Biochemist: The target is a phage portal protein, with this sequence: MVSGLKAFLKQNKKGEETKDVLLPSFEEPVKIRVLSAREADLINDRCFVNKPGRNGRQERVFDGVKYNREICIASIVVPDLNDKELQDSYGTMGASELFGTMFNWGESALILEAVTELSGINQTFQDKVDEAKN

The starting minibinder is: SKRFDINIRIEDKDGKTIDINIKITADEDDVIRLIRDLVRKFRDSGLPIRVFIEIEDEDGQELFLFLDKKGFIFPMEASEGSDFFDRLLRSLAQ

This is the structural model for those sequences.
């Protein structure tokens, strides 16, 4: 019997949604989780940088490659990309280097597709470019 | 004019693939128009397909683009400091 405000208490929240992504290189699927809006916003914000433009003016530029990689890394719960044994097996240090070494770019694209579908990330590359101009 | 090596893999909903390789000598603006037109045609098809595009210039710089089943385009990997790829990505965003 859960009604009113009590239905929204943390202990009554349904478990977090996950999805398995089977990749050609591995016998076991990669498991991803839903990113919170706060997590996605923090990743988005750190992917804007200021760079000199062609005319010497500073331009705010969105790094889409970095963004796509970081939302994938943040979404993966299995395997644990922070695991030292796993990183060492690829000769890498840290989750970002591991991700870029462990998965070829086609596999990275499949993970990204699953991540954006699961987390409801619907912003287009055009929206990111427009945000940078403002 | 510069030489470009463009590899396109189209994957349908059943996982069947078609591979297209385009090797051309052209001006950068012509390649930008070629890629923009291709992306538009794939997107406008309405088919639930995935498109993987690899573009290599004569200096060995590379850009990897992914068009997902919903028609969203993502830069997956890109050589740093390429004015050409920056212009291409900007054009695709329009």
């Amino acid at each position: 019997m859960v009604s009113g405000l009590k239905a929204f208490l943390k202990q009554n929240k349904k478990g977090e949604e996950t999805k398995d992504v089977l990749l050609p290189s591995f016998e076991e699927p990669v498991k991803i989780r839903v990113l919170s809006a706060r997590e996605a916003d923090l990743i988005n914000d750190r992917c804007f940088v200021n760079k000199p433009g062609r005319n010497g003016r500073q331009e705010r530029v969105f790094d889409g490659v970095k963004y796509n990689r970081e939302i994938c890394i943040a979404s993966i719960v299995v395997p644990d990309l922070n695991d030292k044994e796993l990183q060492d097996s690829y000769g890498t240090m840290g989750a970002s280097e591991l991700f870029g070494t462990m998965f070829n770019w086609g596999e990275s694209a499949l993970i990204l597709e699953a991540v954006t579908e699961l987390s409801g990330i619907n912003q287009t590359f055009q929206d990111k470019v427009d945000e940078a101009k403002n | 004019s510069k030489r470009f090596d463009i590899n396109i893999r189209i994957e349908d909903k059943d996982g069947k693939t078609i591979d297209i390789n385009i090797k051309i000598t052209a001006d950068e603006d012509d390649v930008i128009r070629l890629i923009r037109d291709l992306v538009r045609k794939f997107r406008d098809s309405g088919l639930p397909i995935r498109v993987f595009i690899e573009i290599e210039d004569e200096d060995g710089q590379e850009l990897f683009l992914f068009l997902d089943k919903k028609g969203f385009i993502f830069p997956m990997e890109a050589s740093e400091g390429s004015d050409f790829f920056d212009r291409l990505l900007r054009s695709l965003a329009q």

Structural biologist: Every structure and every effect on binding here is a computed estimate, not a measurement.

Biochemist: The first round tries Ala93→Asn in the binder. What happens?

Structural biologist: Predicted binding is about the same, so the starting sequence remains the working design. Ala93, in the binder's second helix, rests against target Phe125, Gln126 and Val129 and makes a backbone hydrogen bond to Gln126. Asparagine keeps only the packing against Gln126, which suggests the other contacts contribute little.

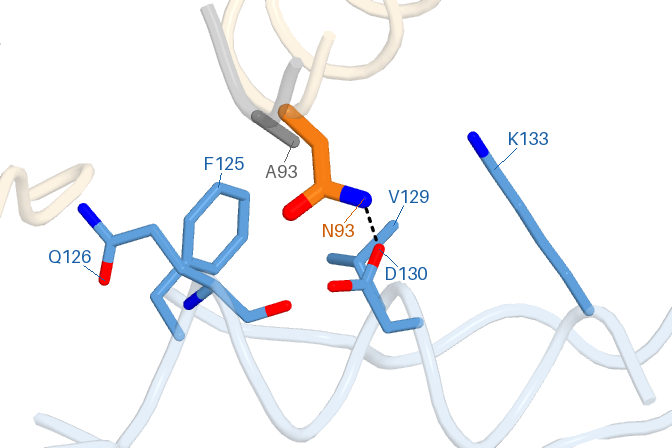
Ala93→Asn, with the old side chain gray, the new one orange, and target residues including Phe125, Gln126 and Val129 blue. In every panel, a dashed line is a polar contact in that particular model; only those that persist from model to model count as bonds in the text.

Biochemist: What about Phe64→Ile, on the binder's fourth strand?

Structural biologist: It is predicted to weaken binding. Either side chain touches target Trp105, but with isoleucine, binder Met76 loses its contact with that tryptophan. A new salt bridge between binder Glu77 and target Arg69 apparently doesn't compensate. A branched side chain may fit the flat indole less well than a ring does.

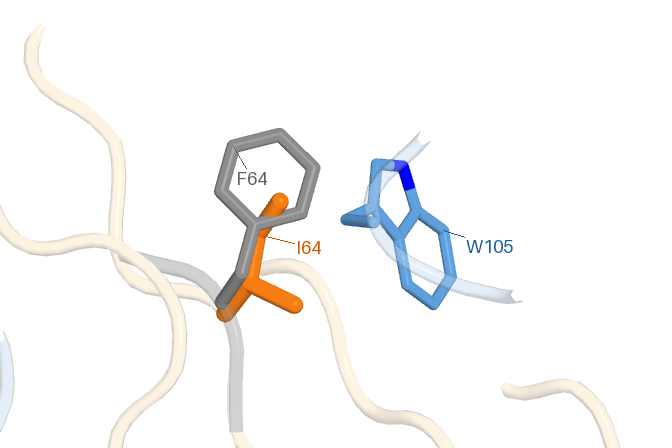
Phe64→Ile beside target Trp105.

Biochemist: How does Met76→Tyr fare?

Structural biologist: It comes out far behind in the prediction. Met76, on the binder's fifth strand, nestles against Trp105, Ser108, Ala109 and Leu112 of a target helix. The tyrosine variant can't be placed reliably, so I can only infer that a rigid, bulky ring doesn't fit where flexible methionine does.

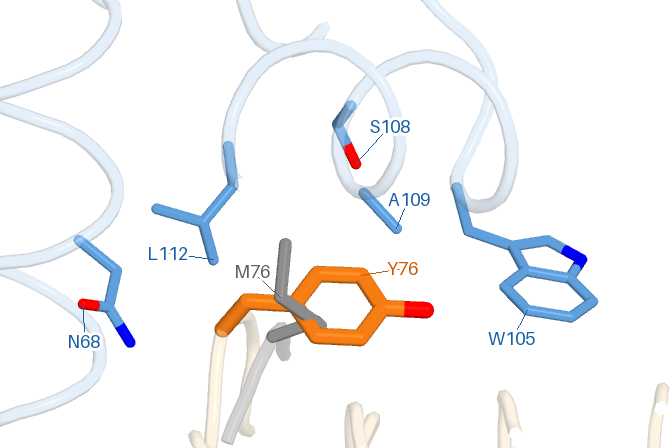
Met76→Tyr among target Asn68, Trp105, Ser108, Ala109 and Leu112.

Biochemist: And Phe74→Leu, on the same strand?

Structural biologist: That is computed to be strongly unfavorable. The phenylalanine lies against target Leu112, and with leucine the binder's position becomes uncertain. Since both are hydrophobic, the ring's size or shape probably matters here.

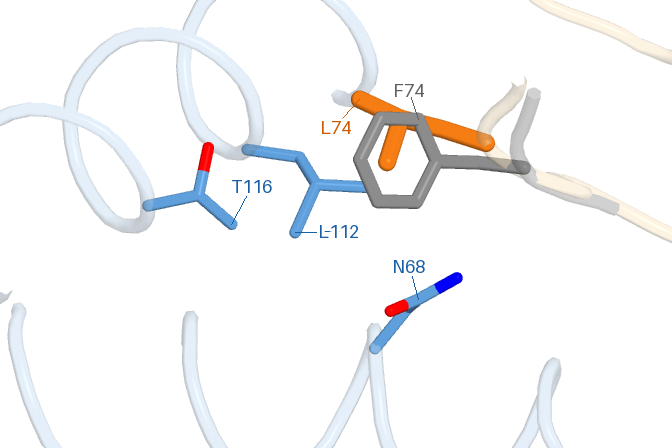
Phe74→Leu with target Asn68, Leu112 and Thr116.

Biochemist: What does Ile73→Arg do next door?

Structural biologist: It is predicted to diminish binding sharply. The isoleucine only grazes target Phe125, so its contacts don't explain so large a loss, and the variant has no dependable arrangement to inspect. Perhaps a long, charged side chain is hard to accommodate, or isoleucine helps keep the strand in shape.

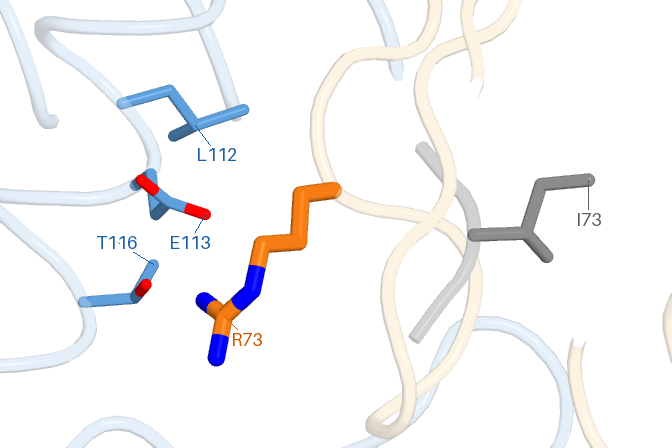
Ile73→Arg laid onto the working design's pose, near target Leu112, Glu113 and Thr116.

Biochemist: Back at binder position 64, what comes of Phe64→Leu?

Structural biologist: The variant is less likely to bind, by the model. Leucine still reaches target Trp105, but binder Phe66 no longer touches target Glu113. As with isoleucine, a branched substitute seems to preserve the local contact while disturbing a neighbor.

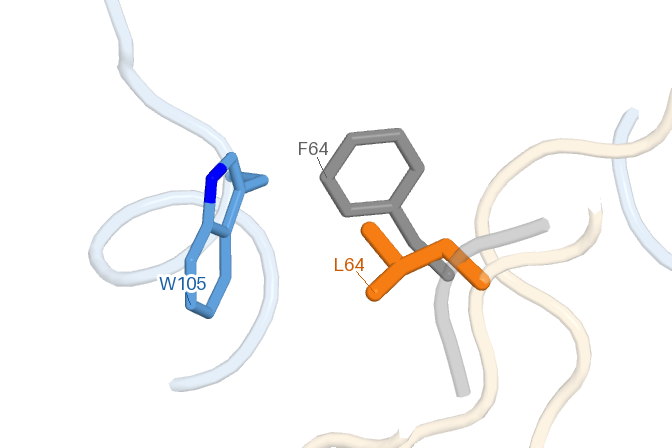
Phe64→Leu next to target Trp105.

Biochemist: How does Phe72→Ile turn out?

Structural biologist: It comes out behind in the prediction. Phe72, on the binder's fifth strand, leans on Thr124 in a target loop, whereas isoleucine makes no consistent contact, perhaps for lack of reach. The salt bridge from binder Glu77 to target Arg69 appears again, without making up the loss.

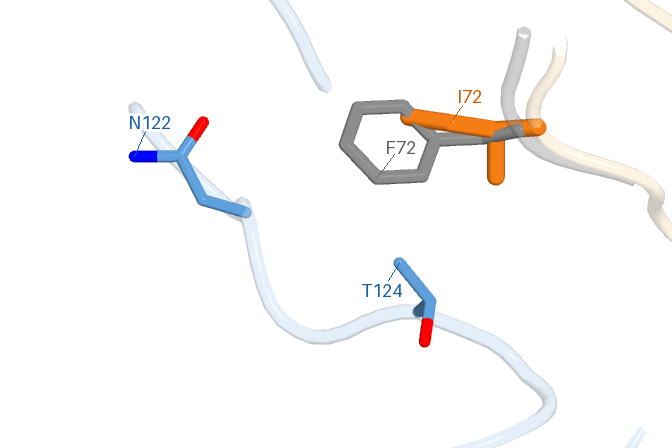
Phe72→Ile near target Asn122 and Thr124.

Biochemist: What about Leu89→Lys, in the binder's second helix?

Structural biologist: It is predicted to weaken binding greatly. Leucine makes a nonpolar contact with target Phe125, and the lysine variant finds no convincing fit on the target. Burying a charge against that ring may cost too much.

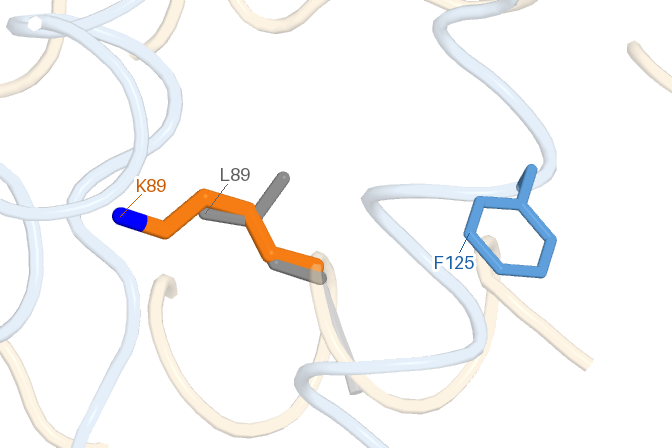
Leu89→Lys beside target Phe125.

Biochemist: And Phe66→Asn?

Structural biologist: That replacement is computed to be highly unfavorable. Phe66, on the binder's fourth strand, covers target Ala109 and Glu113, a helical turn apart. With asparagine, the complex is uncertain. Alanine's small side chain leaves room for a broad ring, and a short polar amide probably can't fill that space.

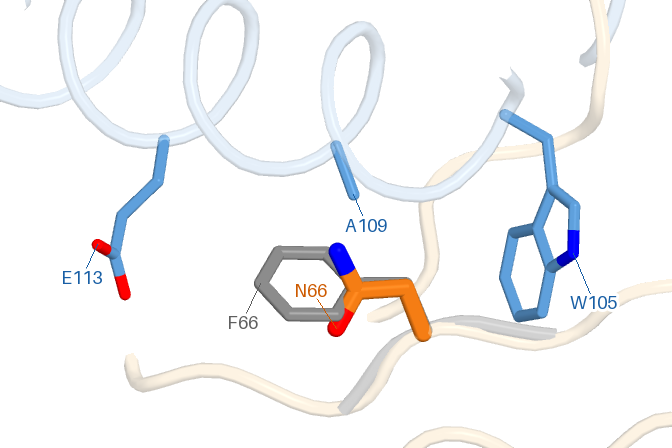
Phe66→Asn overlaid on the working design's pose, with target Trp105, Ala109 and Glu113.

Biochemist: What is the result of Pro75→Arg?

Structural biologist: By the model, that variant is much less likely to bind. Pro75, on the binder's fifth strand, tucks against target Gly64, Val65 and Phe125, while its backbone hydrogen-bonds to target Asn68. Arginine yields no trustworthy placement; presumably it is too long and polar for this snug spot.

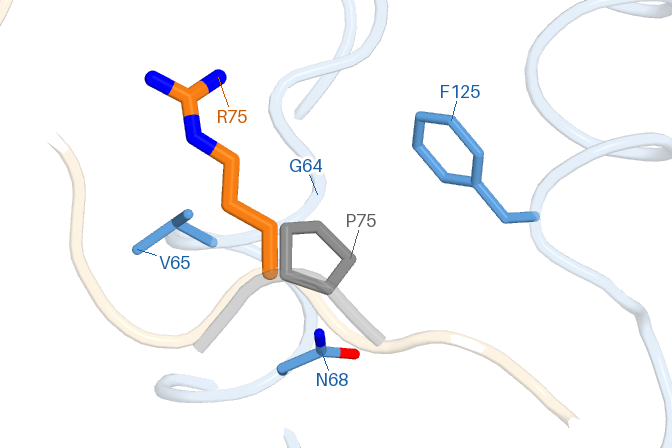
Pro75→Arg superimposed on the working design's pose, among target Gly64, Val65, Asn68 and Phe125.

Biochemist: How does Phe66→Tyr compare with the working design?

Structural biologist: They come out about level in the prediction, so phenylalanine stays. Tyrosine still covers target Ala109, and trades packing against target Glu113 for a hydrogen bond to it. Meanwhile, binder Met76 loses touch with target Trp105. Keeping the ring seems to preserve the fit, with no net gain from the hydroxyl.

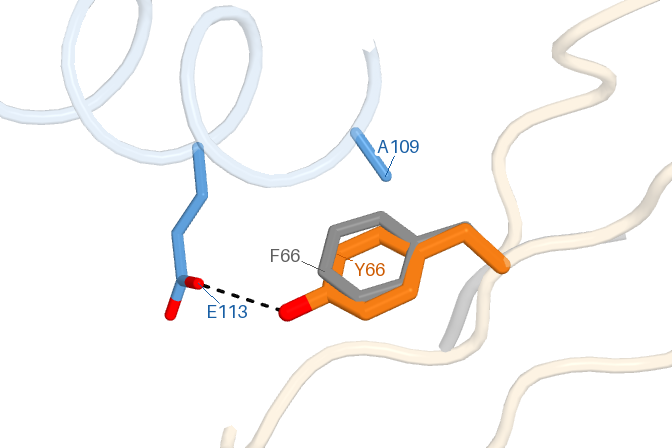
Phe66→Tyr with target Ala109 and Glu113.

Biochemist: What happens with Leu89→Ala?

Structural biologist: It is predicted to diminish binding, though less than lysine there. The binder's placement is again doubtful, and alanine is probably too short to replace leucine against target Phe125. Together, the two rounds suggest this position needs nonpolar bulk.

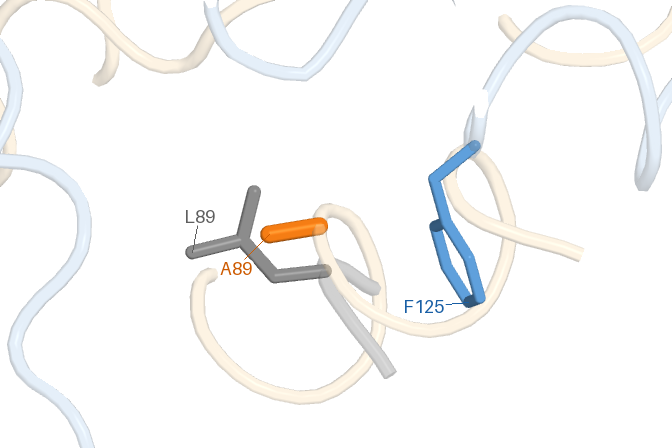
Leu89→Ala near target Phe125.

Biochemist: And Phe66→Ile?

Structural biologist: It falls far behind in the prediction. The ring over target Ala109 and Glu113 is gone, and no clear binding arrangement emerges. With tyrosine tolerated and both asparagine and isoleucine costly, the position appears to need an aromatic ring, beyond simple hydrophobicity.

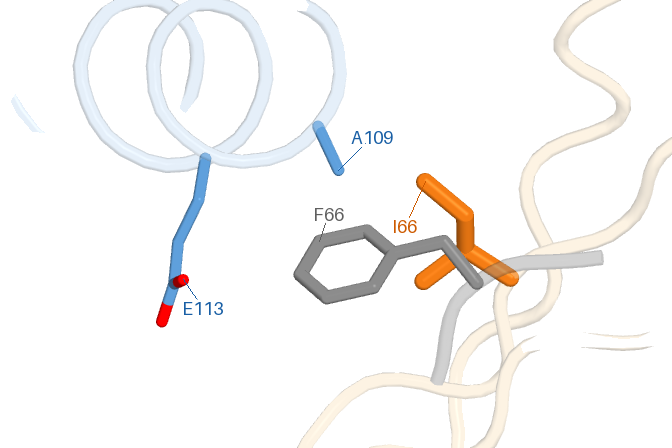
Phe66→Ile beside target Ala109 and Glu113.

Biochemist: What does Met76→Gln give?

Structural biologist: A large drop in predicted binding, with the complex poorly defined. Glutamine resembles methionine in length and flexibility, but would bring a polar amide to the mostly nonpolar patch around target Trp105, Ala109 and Leu112. Taken with tyrosine, that suggests the side chain must be both slender and hydrophobic.

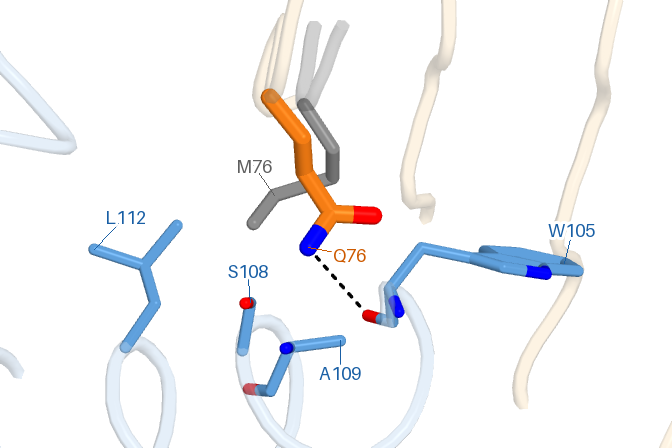
Met76→Gln among target Trp105, Ser108, Ala109 and Leu112.

Biochemist: How about Phe52→Ile, on the binder's third strand?

Structural biologist: It is computed to be unfavorable. The phenylalanine lies over target Trp105 and Gly106, while the variant's contacts can't be assigned with confidence. Glycine leaves the helix backbone exposed, and a flat ring may cover it better than isoleucine can.

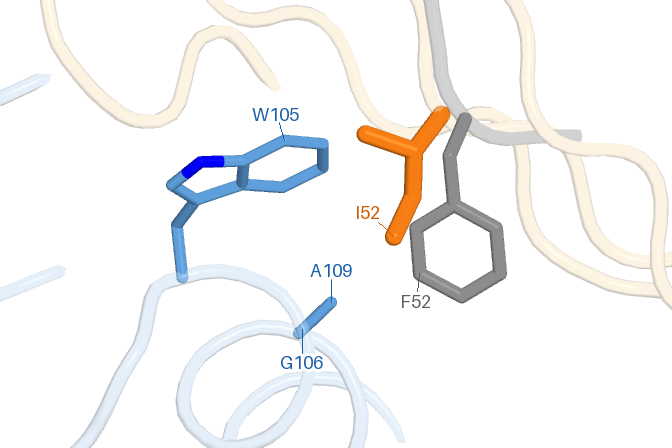
Phe52→Ile with target Trp105, Gly106 and Ala109.

Biochemist: What comes of Phe64→Lys?

Structural biologist: It is predicted to boost binding, and Lys64 joins the working design. Lysine touches target Trp105 just as phenylalanine does, so the contacts alone don't explain the gain. Its unbranched chain might lie along the indole with the positive charge near the ring's electrons, a cation–π interaction unavailable to phenylalanine, isoleucine or leucine.

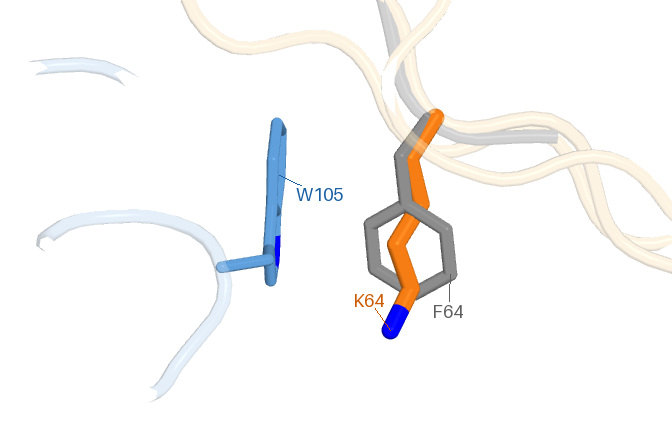
Phe64→Lys beside target Trp105.

Biochemist: From that design, what does Lys64→Val do?

Structural biologist: It is predicted to weaken binding severely, so lysine stays. Valine still meets target Trp105, and binder Phe52 gains contact with target Ala109. However, binder Met76 parts from Trp105, and target Glu113 loses both its packing with binder Phe66 and its backbone hydrogen bond with binder Lys69. Once more, a branched residue here seems to unsettle the surrounding interface.

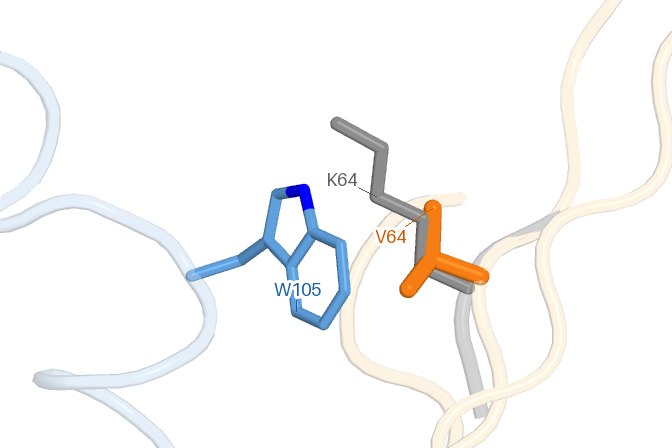
Lys64→Val next to target Trp105.

Biochemist: And Asp68→Ser, on the binder's fourth strand?

Structural biologist: That comes out ahead in the prediction, and Ser68 is carried forward alongside Lys64. Aspartate sits against target Glu113, putting negative charges close together. Serine keeps the contact without the charge, so relief of repulsion is the likely reason.

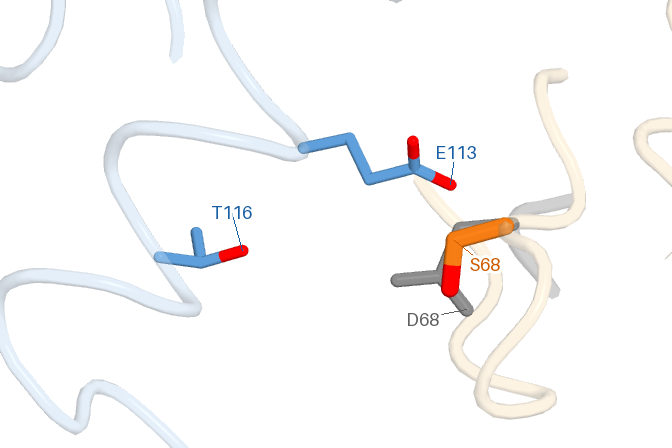
Asp68→Ser near target Glu113 and Thr116.

Biochemist: How does Pro75→Phe fare?

Structural biologist: It is predicted to diminish binding, so proline stays. Phenylalanine retains the backbone hydrogen bond to target Asn68 and the contact with target Phe125, but loses those with target Gly64 and Val65. A nonpolar ring seems more tolerable than arginine, yet compact proline appears to fit best.

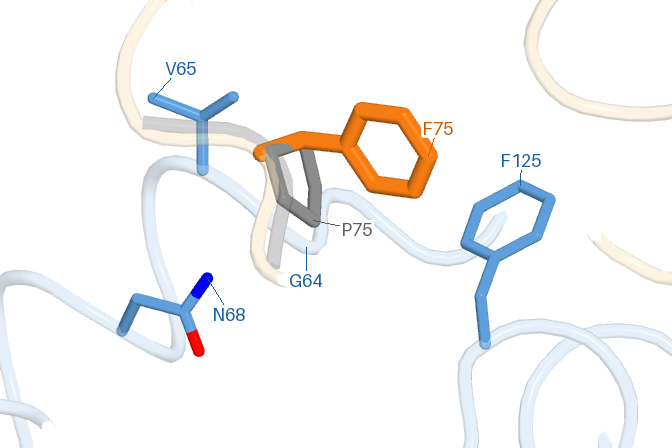
Pro75→Phe among target Gly64, Val65, Asn68 and Phe125.

Biochemist: Which design is best overall?

Structural biologist: The one carrying Phe64→Lys + Asp68→Ser. It comes out far ahead of the start in the prediction, with a confidently modelled interface. Its sequence is: SKRFDINIRIEDKDGKTIDINIKITADEDDVIRLIRDLVRKFRDSGLPIRVFIEIEDEDGQELKLFLSKKGFIFPMEASEGSDFFDRLLRSLAQ

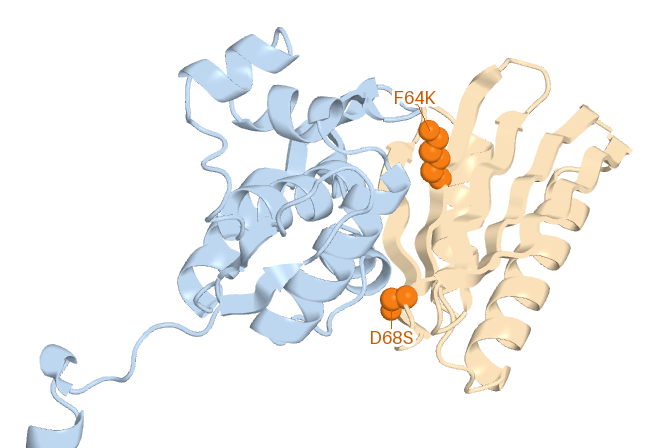
The whole final complex, with the target pale blue, the binder pale orange, and the side chains from Phe64→Lys + Asp68→Ser as orange spheres.

Biochemist: So what does this target want from a binder?

Structural biologist: The predictions favor a largely hydrophobic set of strands laid against the target helix running from Trp105 to Glu117. On the binder, that means phenylalanine at 52 and 74, an aromatic ring at 66, and slender, nonpolar methionine at 76. Beyond that helix, they favor binder Phe72 reaching the target loop around Asn122 and Thr124, compact Pro75 against target Gly64, Val65 and Phe125, and nonpolar Ile73 and Leu89 beside that same Phe125.

Charge appears to matter too. Beside target Trp105, lysine is the preferred residue of those tried at binder position 64. Target Glu113 forms a salt bridge with binder Arg50 and a backbone hydrogen bond with binder Lys69, both untested by replacement, and the predictions prefer neutral serine to aspartate nearby at binder position 68. Binder position 93 accepts either alanine or asparagine.

The predictions argue against trading the binder's interface rings for branched aliphatic side chains, putting large rings at 75 or 76, shrinking Leu89, bringing polar or charged groups into the nonpolar contacts at 66, 73, 75, 76 or 89, and leaving a negative charge next to target Glu113.